How can a binder cover the greasy rings of proline and tryptophan without stranding the charged and polar groups beside them? That is the problem posed by this patch of helix and loop on a DUF2769 domain-containing protein from Myxococcales. The binder is a nanobody. Every complex here is a computer model, and every outcome is a prediction rather than a measurement.

Target: MAKVEFTLENIKRCQCGSCPVYLSSACAKGKNASIDWSSGKLPPAKVIEGIYCAEAVGKSRCDDLDSTLSCNCPTCPVWEECGLNETHYCIRGAAK

Starting nanobody: EVQLVESGGGLVQAGGSLRLSCVASGITISNRAMAWYRQPPGNERDWVATIRYDSEKYADSVKGRFTVSRDNAKNTLYLQMNSLEPEDTATYYCWDVRTRIWGQGTLVTVSS

In silico complex, binder last:
């Protein structure tokens, strides 16, 4: 199992932004809506919602994620390439 | 060029079964993760199942009823759907996890 790197490429490929769990959270969507993507710079890990499997990010601080909804991790290229085998990292924390 | 072509959809009564097929070209499905999504009418796409070299994973809503499999000689991905419910009505897509490519879809309608 490879470490998930916190990079712009992995953020772009991450499937969390279209995940039912993420979409259920006004908190998570609001945090991401506040990010200035026009600079092309990597945002600070603590302000981003997504790529939760990366150690630098870890679980969401938002408390309105509906963990009963389906997780998109098993469709994600980052998940597959790093050999991950769990889901719902947004609630469980980063991959170990 | 990666191409995925889904087939096998149709109208089926609740409790019935269908097997979907996805023929791949431009990739070799045996060495990568392949997934099934579905999109119910008027809703977002939902993950259904993934087959990887070392494992199969299923969404809770289909676990025990659906089985993902593949035939490497035919480069074909399958989804066996049993005990179908009206809630399973959707367009089903196969998805190559690495390239994030999906096909045109095949419609499954489950009547009560």
């Amino acid at each position: 199992m490879a470490k998930v790197e916190f990079t712009l490429e992995n953020i772009k490929r991450c499937q969390c932004g279209s995940c039912p769990v993420y979409l259920s959270s006004a908190c998570a969507k609001g945090k991401n809506a506040s990010i200035d993507w026009s600079s092309g710079k990597l945002p600070p890990a603590k302000v981003i919602e997504g790529i939760y499997c990366a150690e630098a990010v870890g679980k969401s601080r938002c408390d309105d994620l509906d963990s009963t909804l389906s997780c998109n991790c098993p469709t994600c290229p980052v998940w597959e390439e790093c050999g991950l085998n769990e889901t719902h990292y947004c609630i469980r924390g980063a991959a170990k | 060029e990666v191409q995925l072509v889904e087939s096998g959809g149709g109208l089926v009564q609740a409790g019935g079964s269908l097997r979907l097929s996805c023929v791949a070209s431009g990739i070799t499905i045996s060495n990568r993760a392949m997934a099934w999504y579905r999109q119910p009418p008027g809703n977002e796409r939902d993950w259904v199942a993934t087959i990887r070299y070392d494992s199969e994973k299923y969404a809770d809503s289909v676990k025990g009823r659906f089985t993902v499999s593949r035939d490497n000689a035919k480069n074909t991905l399958y989804l066996q759907m049993n005990s179908l419910e009206p809630e399973d009505t959707a367009t089903y897509y196969c998805w190559d996890v690495r390239t994030r490519i999906w096909g045109q879809g095949t419609l499954v309608t489950v009547s009560s």

Numbering runs sequentially along each chain, not by an antibody scheme. Edits are always to the nanobody, and each variant is built from and compared with the reference, the best design so far.

## Variant 1

The edits are S to T at position 55, which grazes target N85 from CDR2, and R to G at position 98, which forms a salt bridge from CDR3 to target E80. How does this variant fare against the reference?

Result: It is predicted to fare far worse, with no reliable pose. Losing the charge pair is a plausible cause, though neither edit is tested alone.

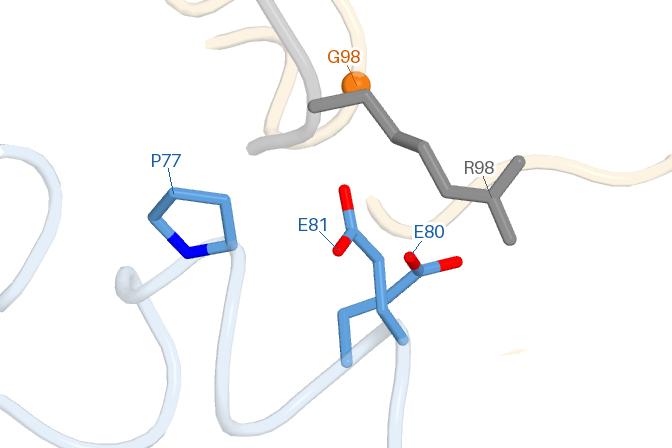
R to G at position 98, overlaid on the reference pose near target P77, E80 and E81, with the old side chain gray, the new orange and the target blue. Each close-up shows one of several predicted models, with close polar atoms joined by dashes; the text goes by what most predictions agree on, which may be fewer bonds.

## Variant 2

R to I at position 98 removes the partner of target E80, and R to Y at position 100 replaces a CDR3 residue lying against target R13 and P77. Would these edits strengthen the grip?

Result: No, the predicted grip weakens greatly, and the pose becomes uncertain. Isoleucine cannot pair with a carboxylate, but tyrosine may share the blame.

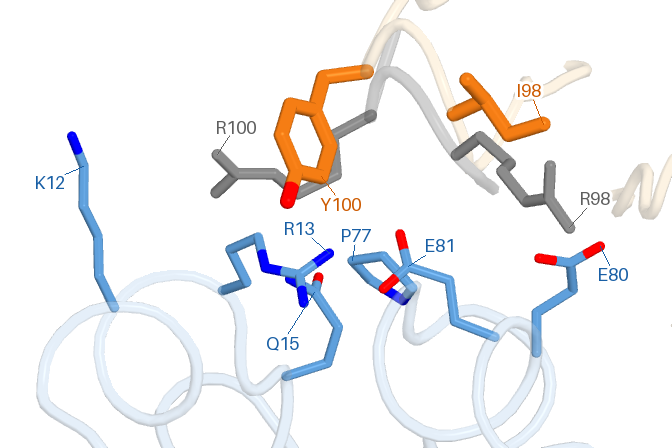
R to I at position 98 and R to Y at position 100, overlaid on the reference pose near target R13, P77 and E80.

## Variant 3

R to Q at position 100 changes only the residue resting on target R13 and P77. Does binding get worse or better?

Result: Worse, most likely, and the model offers no trustworthy pose. Glutamine is shorter and has a polar tip, so it may cover the proline ring poorly.

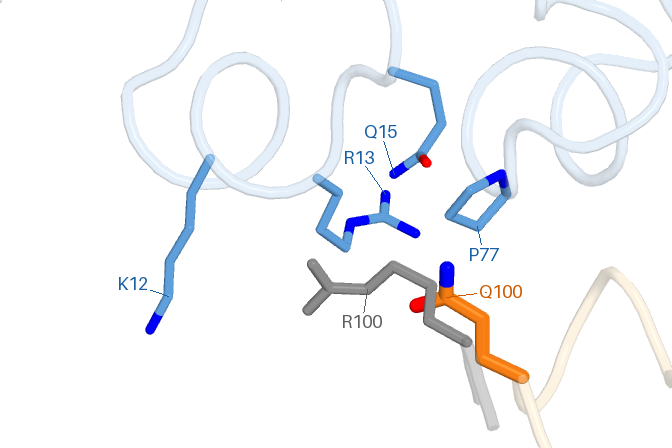
R to Q at position 100, near target R13, Q15 and P77.

## Variant 4

A to P at position 59 alters a residue at the end of CDR2 that just brushes target S70. What is it likely to do to binding?

Result: Likely enhance it, and this variant becomes the reference. P59 only brushes S70 too, so contacts do not explain the gain. Proline may help by stiffening the backbone.

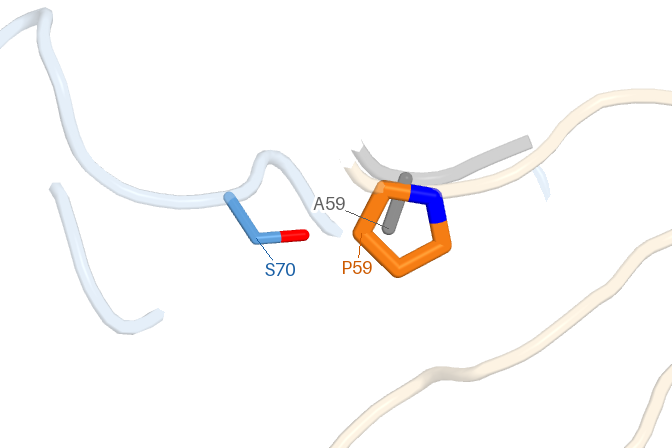
A to P at position 59, near target S70.

## Variant 5

N to S at position 31 changes a CDR1 residue with no lasting target contact. Is binding diminished?

Result: No, predicted binding is about the same, and the reference stays. Serine makes no lasting contact either, which probably explains the indifference.

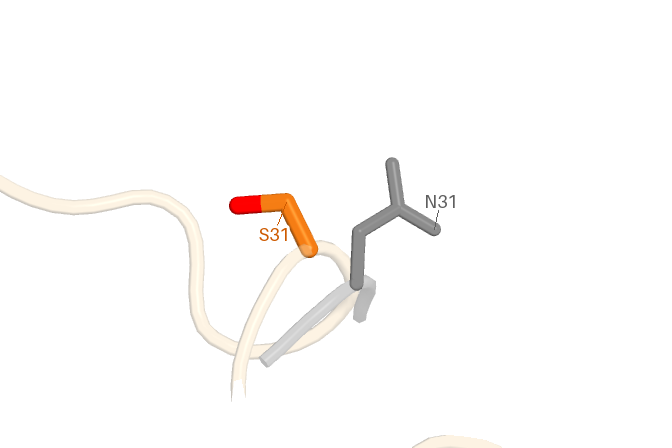
N to S at position 31, with no target residue close enough to draw.

## Variant 6

K to W at position 57 replaces a CDR2 lysine that lies against target W79 and N85 and hydrogen-bonds to the N85 backbone. Does binding go up, go down or stay flat?

Result: Flat, by prediction, so the edit is not kept. Tryptophan covers target P74 and W79 but loses N85. Binder R98 adds packing on target E80, while binder W95 loses its hydrogen bond to target T75 and binder R100 leaves target R13. Gains and losses may cancel.

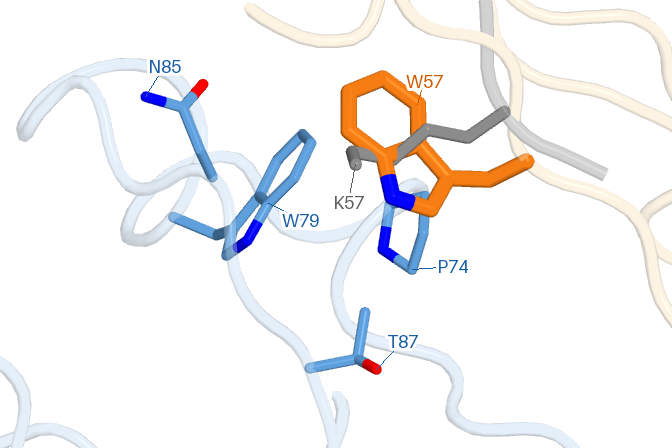
K to W at position 57, near target P74, W79 and N85.

## Variant 7

W to A at position 95 removes a ring that covers target T75 and a hydrogen bond to its backbone. V to L at position 97 enlarges a CDR3 neighbour nestled against target T75, C76 and E80. How does the pair fare?

Result: It fares far worse in the prediction, without a dependable pose. Alanine may leave a cavity, leucine may crowd its space, or both.

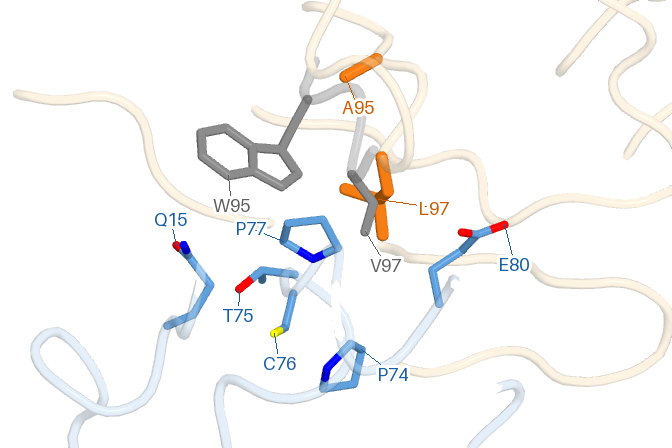
W to A at position 95 and V to L at position 97, near target T75, C76 and E80.

## Variant 8

R to I at position 52 replaces a CDR2 arginine that rests on target W79 and hydrogen-bonds to the backbone of target L84. Would this tighten the grip?

Result: No, the modelled grip is much weaker, and no clear pose emerges. Isoleucine presumably lacks the reach, and its side chain cannot donate a hydrogen bond.

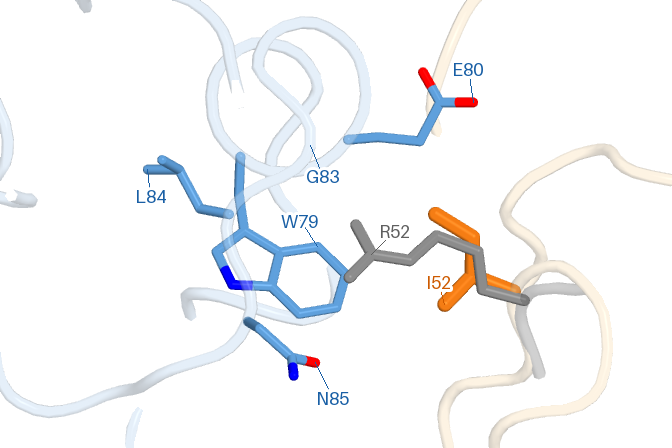
R to I at position 52, overlaid on the reference pose near target W79, L84 and N85.

## Variant 9

T to L at position 50 changes a CDR2 residue that touches target P74 and hydrogen-bonds to its backbone. R to Y at position 98 replaces the partner of target E80. Is binding worse or better?

Result: Much worse, most likely, with the pose in doubt. Leucine lacks the hydroxyl and tyrosine the charge, so either edit could be responsible.

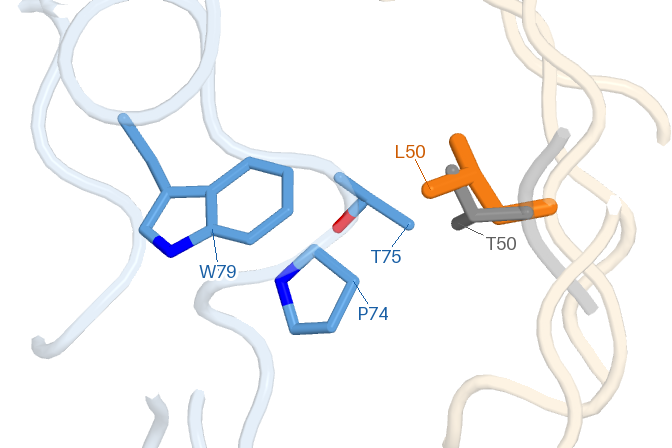
T to L at position 50, near target P74, T75 and W79.

## Variant 10

R to D at position 98 reverses the charge facing target E80, and R to F at position 100 replaces the residue against target R13 and P77. What is the likely effect?

Result: They likely diminish binding sharply, and the model cannot place the nanobody with confidence. Aspartate may repel E80, although the effect of phenylalanine cannot be separated out.

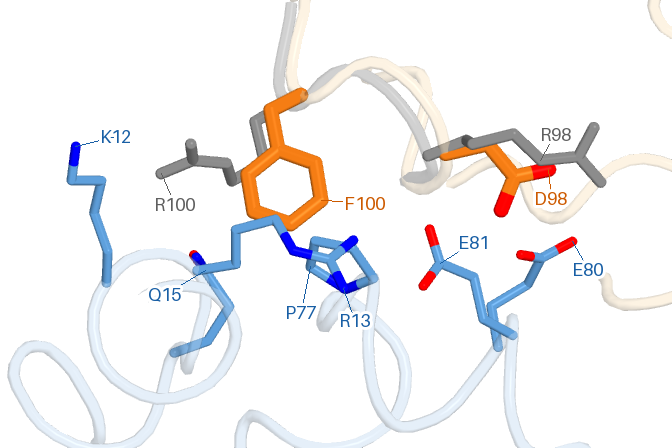
R to D at position 98 and R to F at position 100, overlaid on the reference pose near target R13, P77 and E80.

## Variant 11

S to K at position 55 changes a residue that now has no consistent target contact. R to M at position 100 changes the one against target R13 and P77. Is binding diminished?

Result: No, it is predicted to be enhanced, and both edits join the reference. M100 keeps both contacts, while K55 makes no steady ones. Methionine may suit this spot by offering a flexible, greasy chain with no positive charge beside R13, but neither edit is isolated.

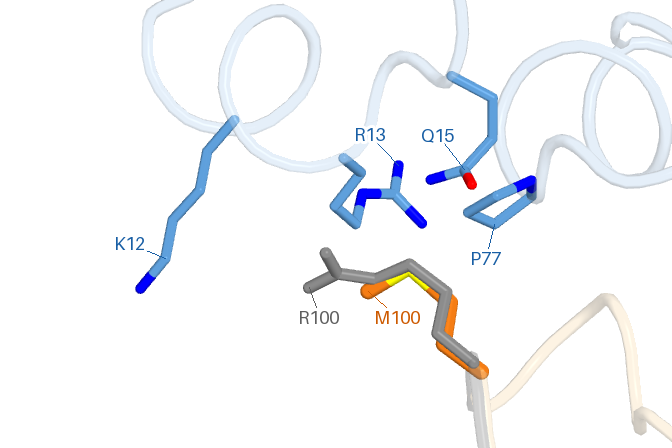
R to M at position 100, near target R13 and P77.

## Variant 12

V to K at position 97 replaces the small residue tucked against target T75, C76 and E80. Up, down or flat?

Result: Far down, by prediction, with no convincing pose. Although E80 is close, a long, charged chain probably fits badly where valine packs snugly.

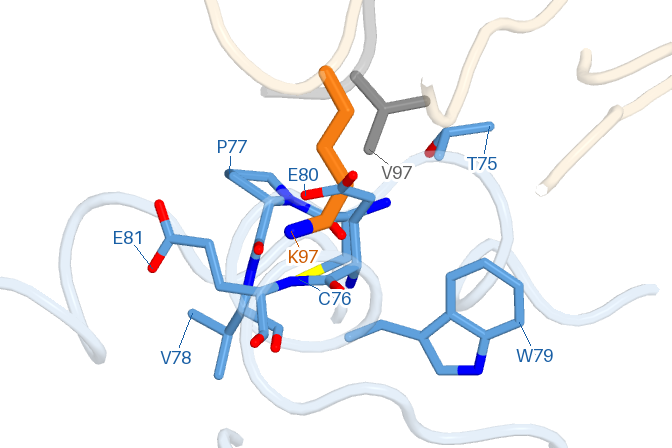
V to K at position 97, overlaid on the reference pose near target T75, C76 and E80.

## Variant 13

K to W at position 57 returns, with the lysine now touching target P74, W79 and N85 and hydrogen-bonding to the N85 backbone. T to D at position 99 changes a CDR3 residue without steady target contact. How does this variant fare?

Result: It is predicted to fare better and becomes the reference. W57 keeps all the lysine's contacts, D99 makes no steady ones, and binder R52 gains a salt bridge to target E80. Tryptophan alone was neutral earlier, so the gain may depend on D99 or on the edits adopted since.

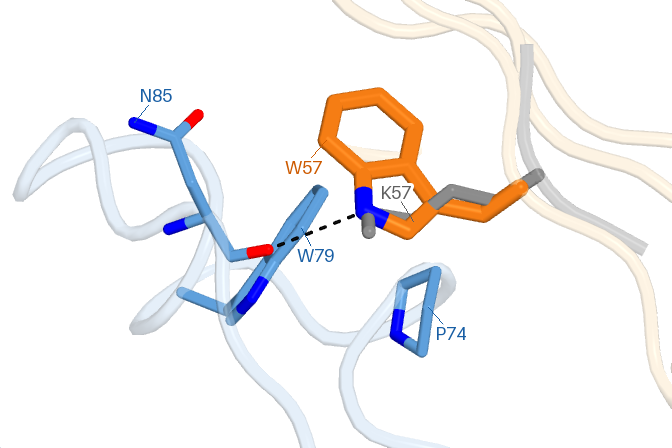
K to W at position 57, near target P74, W79 and N85.

## Variant 14

R to H at position 32 changes a CDR1 residue that only skims target E80. Would it strengthen the grip?

Result: No, the predicted grip weakens. Histidine still skims E80, but binder R52 loses its salt bridge to that residue and binder W57 stops packing on target N85. R32 may support the interface indirectly, perhaps through its charge.

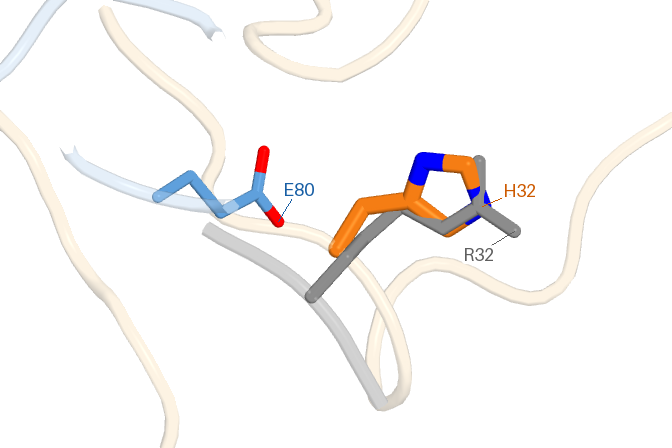
R to H at position 32, near target E80.

## Variant 15

Y to G at position 53 and E to L at position 56 change CDR2 residues that have no lasting hold on the target. Does binding get worse or better?

Result: Most likely neither, and the reference stands. Both positions remain without steady contacts. Binder R52 loses its salt bridge to target E80 here too, suggesting that this particular bridge is dispensable.

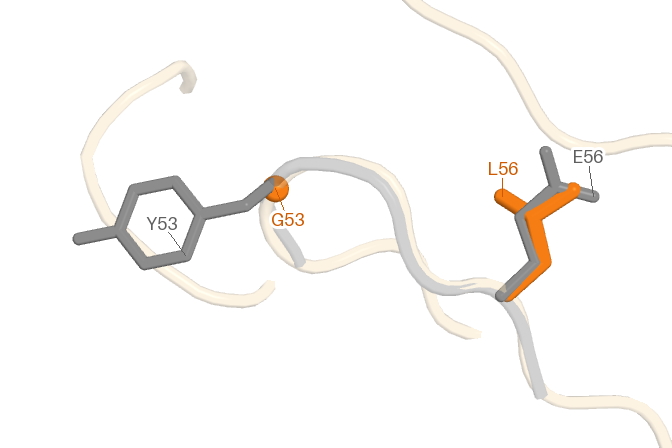
Y to G at position 53 and E to L at position 56, with no target residue close enough to draw.

## Variant 16

N to S at position 31 and R to H at position 32 come together, each replacing a residue that now grazes target E80. What are they likely to do?

Result: Likely diminish binding. S31 drifts out of contact, H32 still grazes E80, and binder W57 again loses its packing on target N85. The earlier single edits point to histidine as the cause.

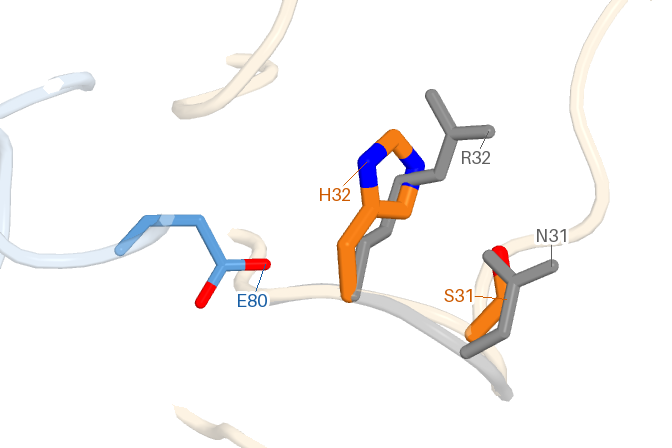
N to S at position 31 and R to H at position 32, near target E80.

## Variant 17

R to K at position 52 replaces a residue that rests on target W79, pairs with E80 and hydrogen-bonds to N85 and the L84 backbone. W to F at position 57 shrinks the ring contacting target P74, W79 and N85. Is binding diminished?

Result: Yes, the prediction has it diminished. K52 keeps only W79 and L84, and F57 only P74 and W79. Binder K55 now touches target N85, but that apparently does not make up for the lost polar contacts. Either edit may contribute.

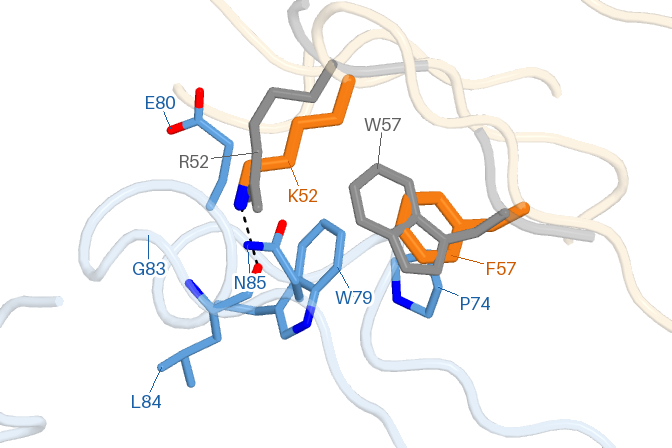
R to K at position 52 and W to F at position 57, near target P74, W79, E80 and N85.

## Variant 18

R to K at position 32 changes the residue skimming target E80. T to D at position 50 replaces the one touching target P74 and hydrogen-bonding to its backbone. Up, down or flat?

Result: Far down, according to the model, which finds no dependable pose. Aspartate would be a poor partner for a backbone carbonyl and costly to bury, though lysine may also play a part.

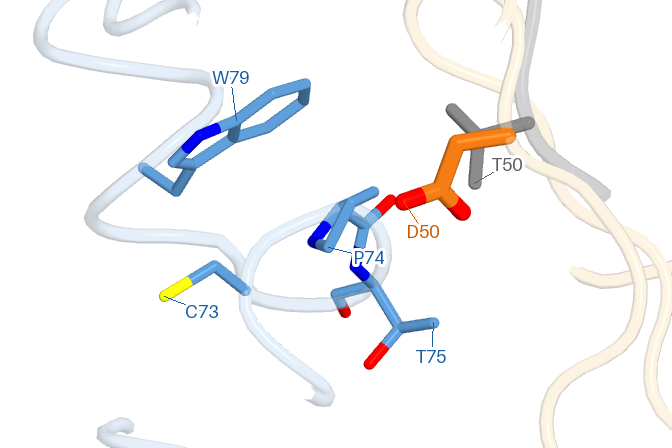
T to D at position 50, overlaid on the reference pose near target P74, T75 and W79.

## The overall best design

Variant 13 is the best, carrying K55, W57, P59, D99 and M100. It is predicted to bind far better than the starting nanobody, with moderate confidence in the modelled interface.

Final nanobody: EVQLVESGGGLVQAGGSLRLSCVASGITISNRAMAWYRQPPGNERDWVATIRYDKEWYPDSVKGRFTVSRDNAKNTLYLQMNSLEPEDTATYYCWDVRDMIWGQGTLVTVSS

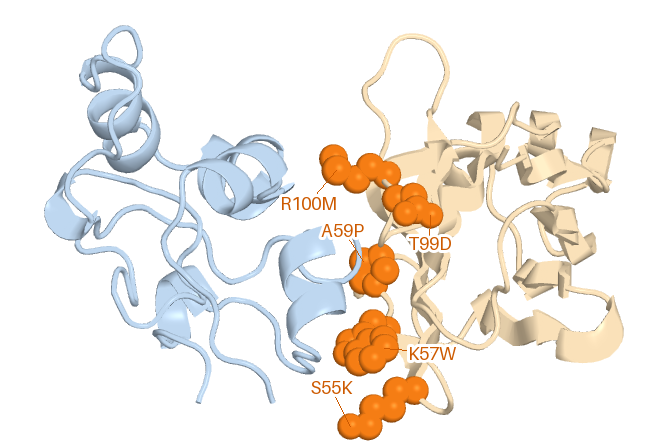
The whole final complex, with the target pale blue, the binder pale orange and side chains that differ from the start as orange spheres.

## What does this target want from a binder?

Around target P74 to P77, the predictions favor close packing with well-placed hydrogen bonds. Binder T50 and W95 bond to the backbone, framework Y37 bonds to target T75, framework W47 covers P74 and T75, and compact V97 fills the space beside them. Against target P77, methionine at position 100 is part of an improvement, whereas glutamine fares worse.

Around target W79, E80, L84 and N85, they favor side chains that combine reach with polar contacts: arginine at 52, arginine at 98 and, in the final setting, tryptophan at 57. Binder A33 also sits against E80. Proline at 59 and arginine at 32 are preferred despite little direct contact, while positions 31, 53 and 56 tolerate the changes tried.

The predictions argue against lysine at 97, isoleucine at 52 and histidine at 32. Every variant that replaces T50, W95 or R98 also fares far worse, though always with a second edit present.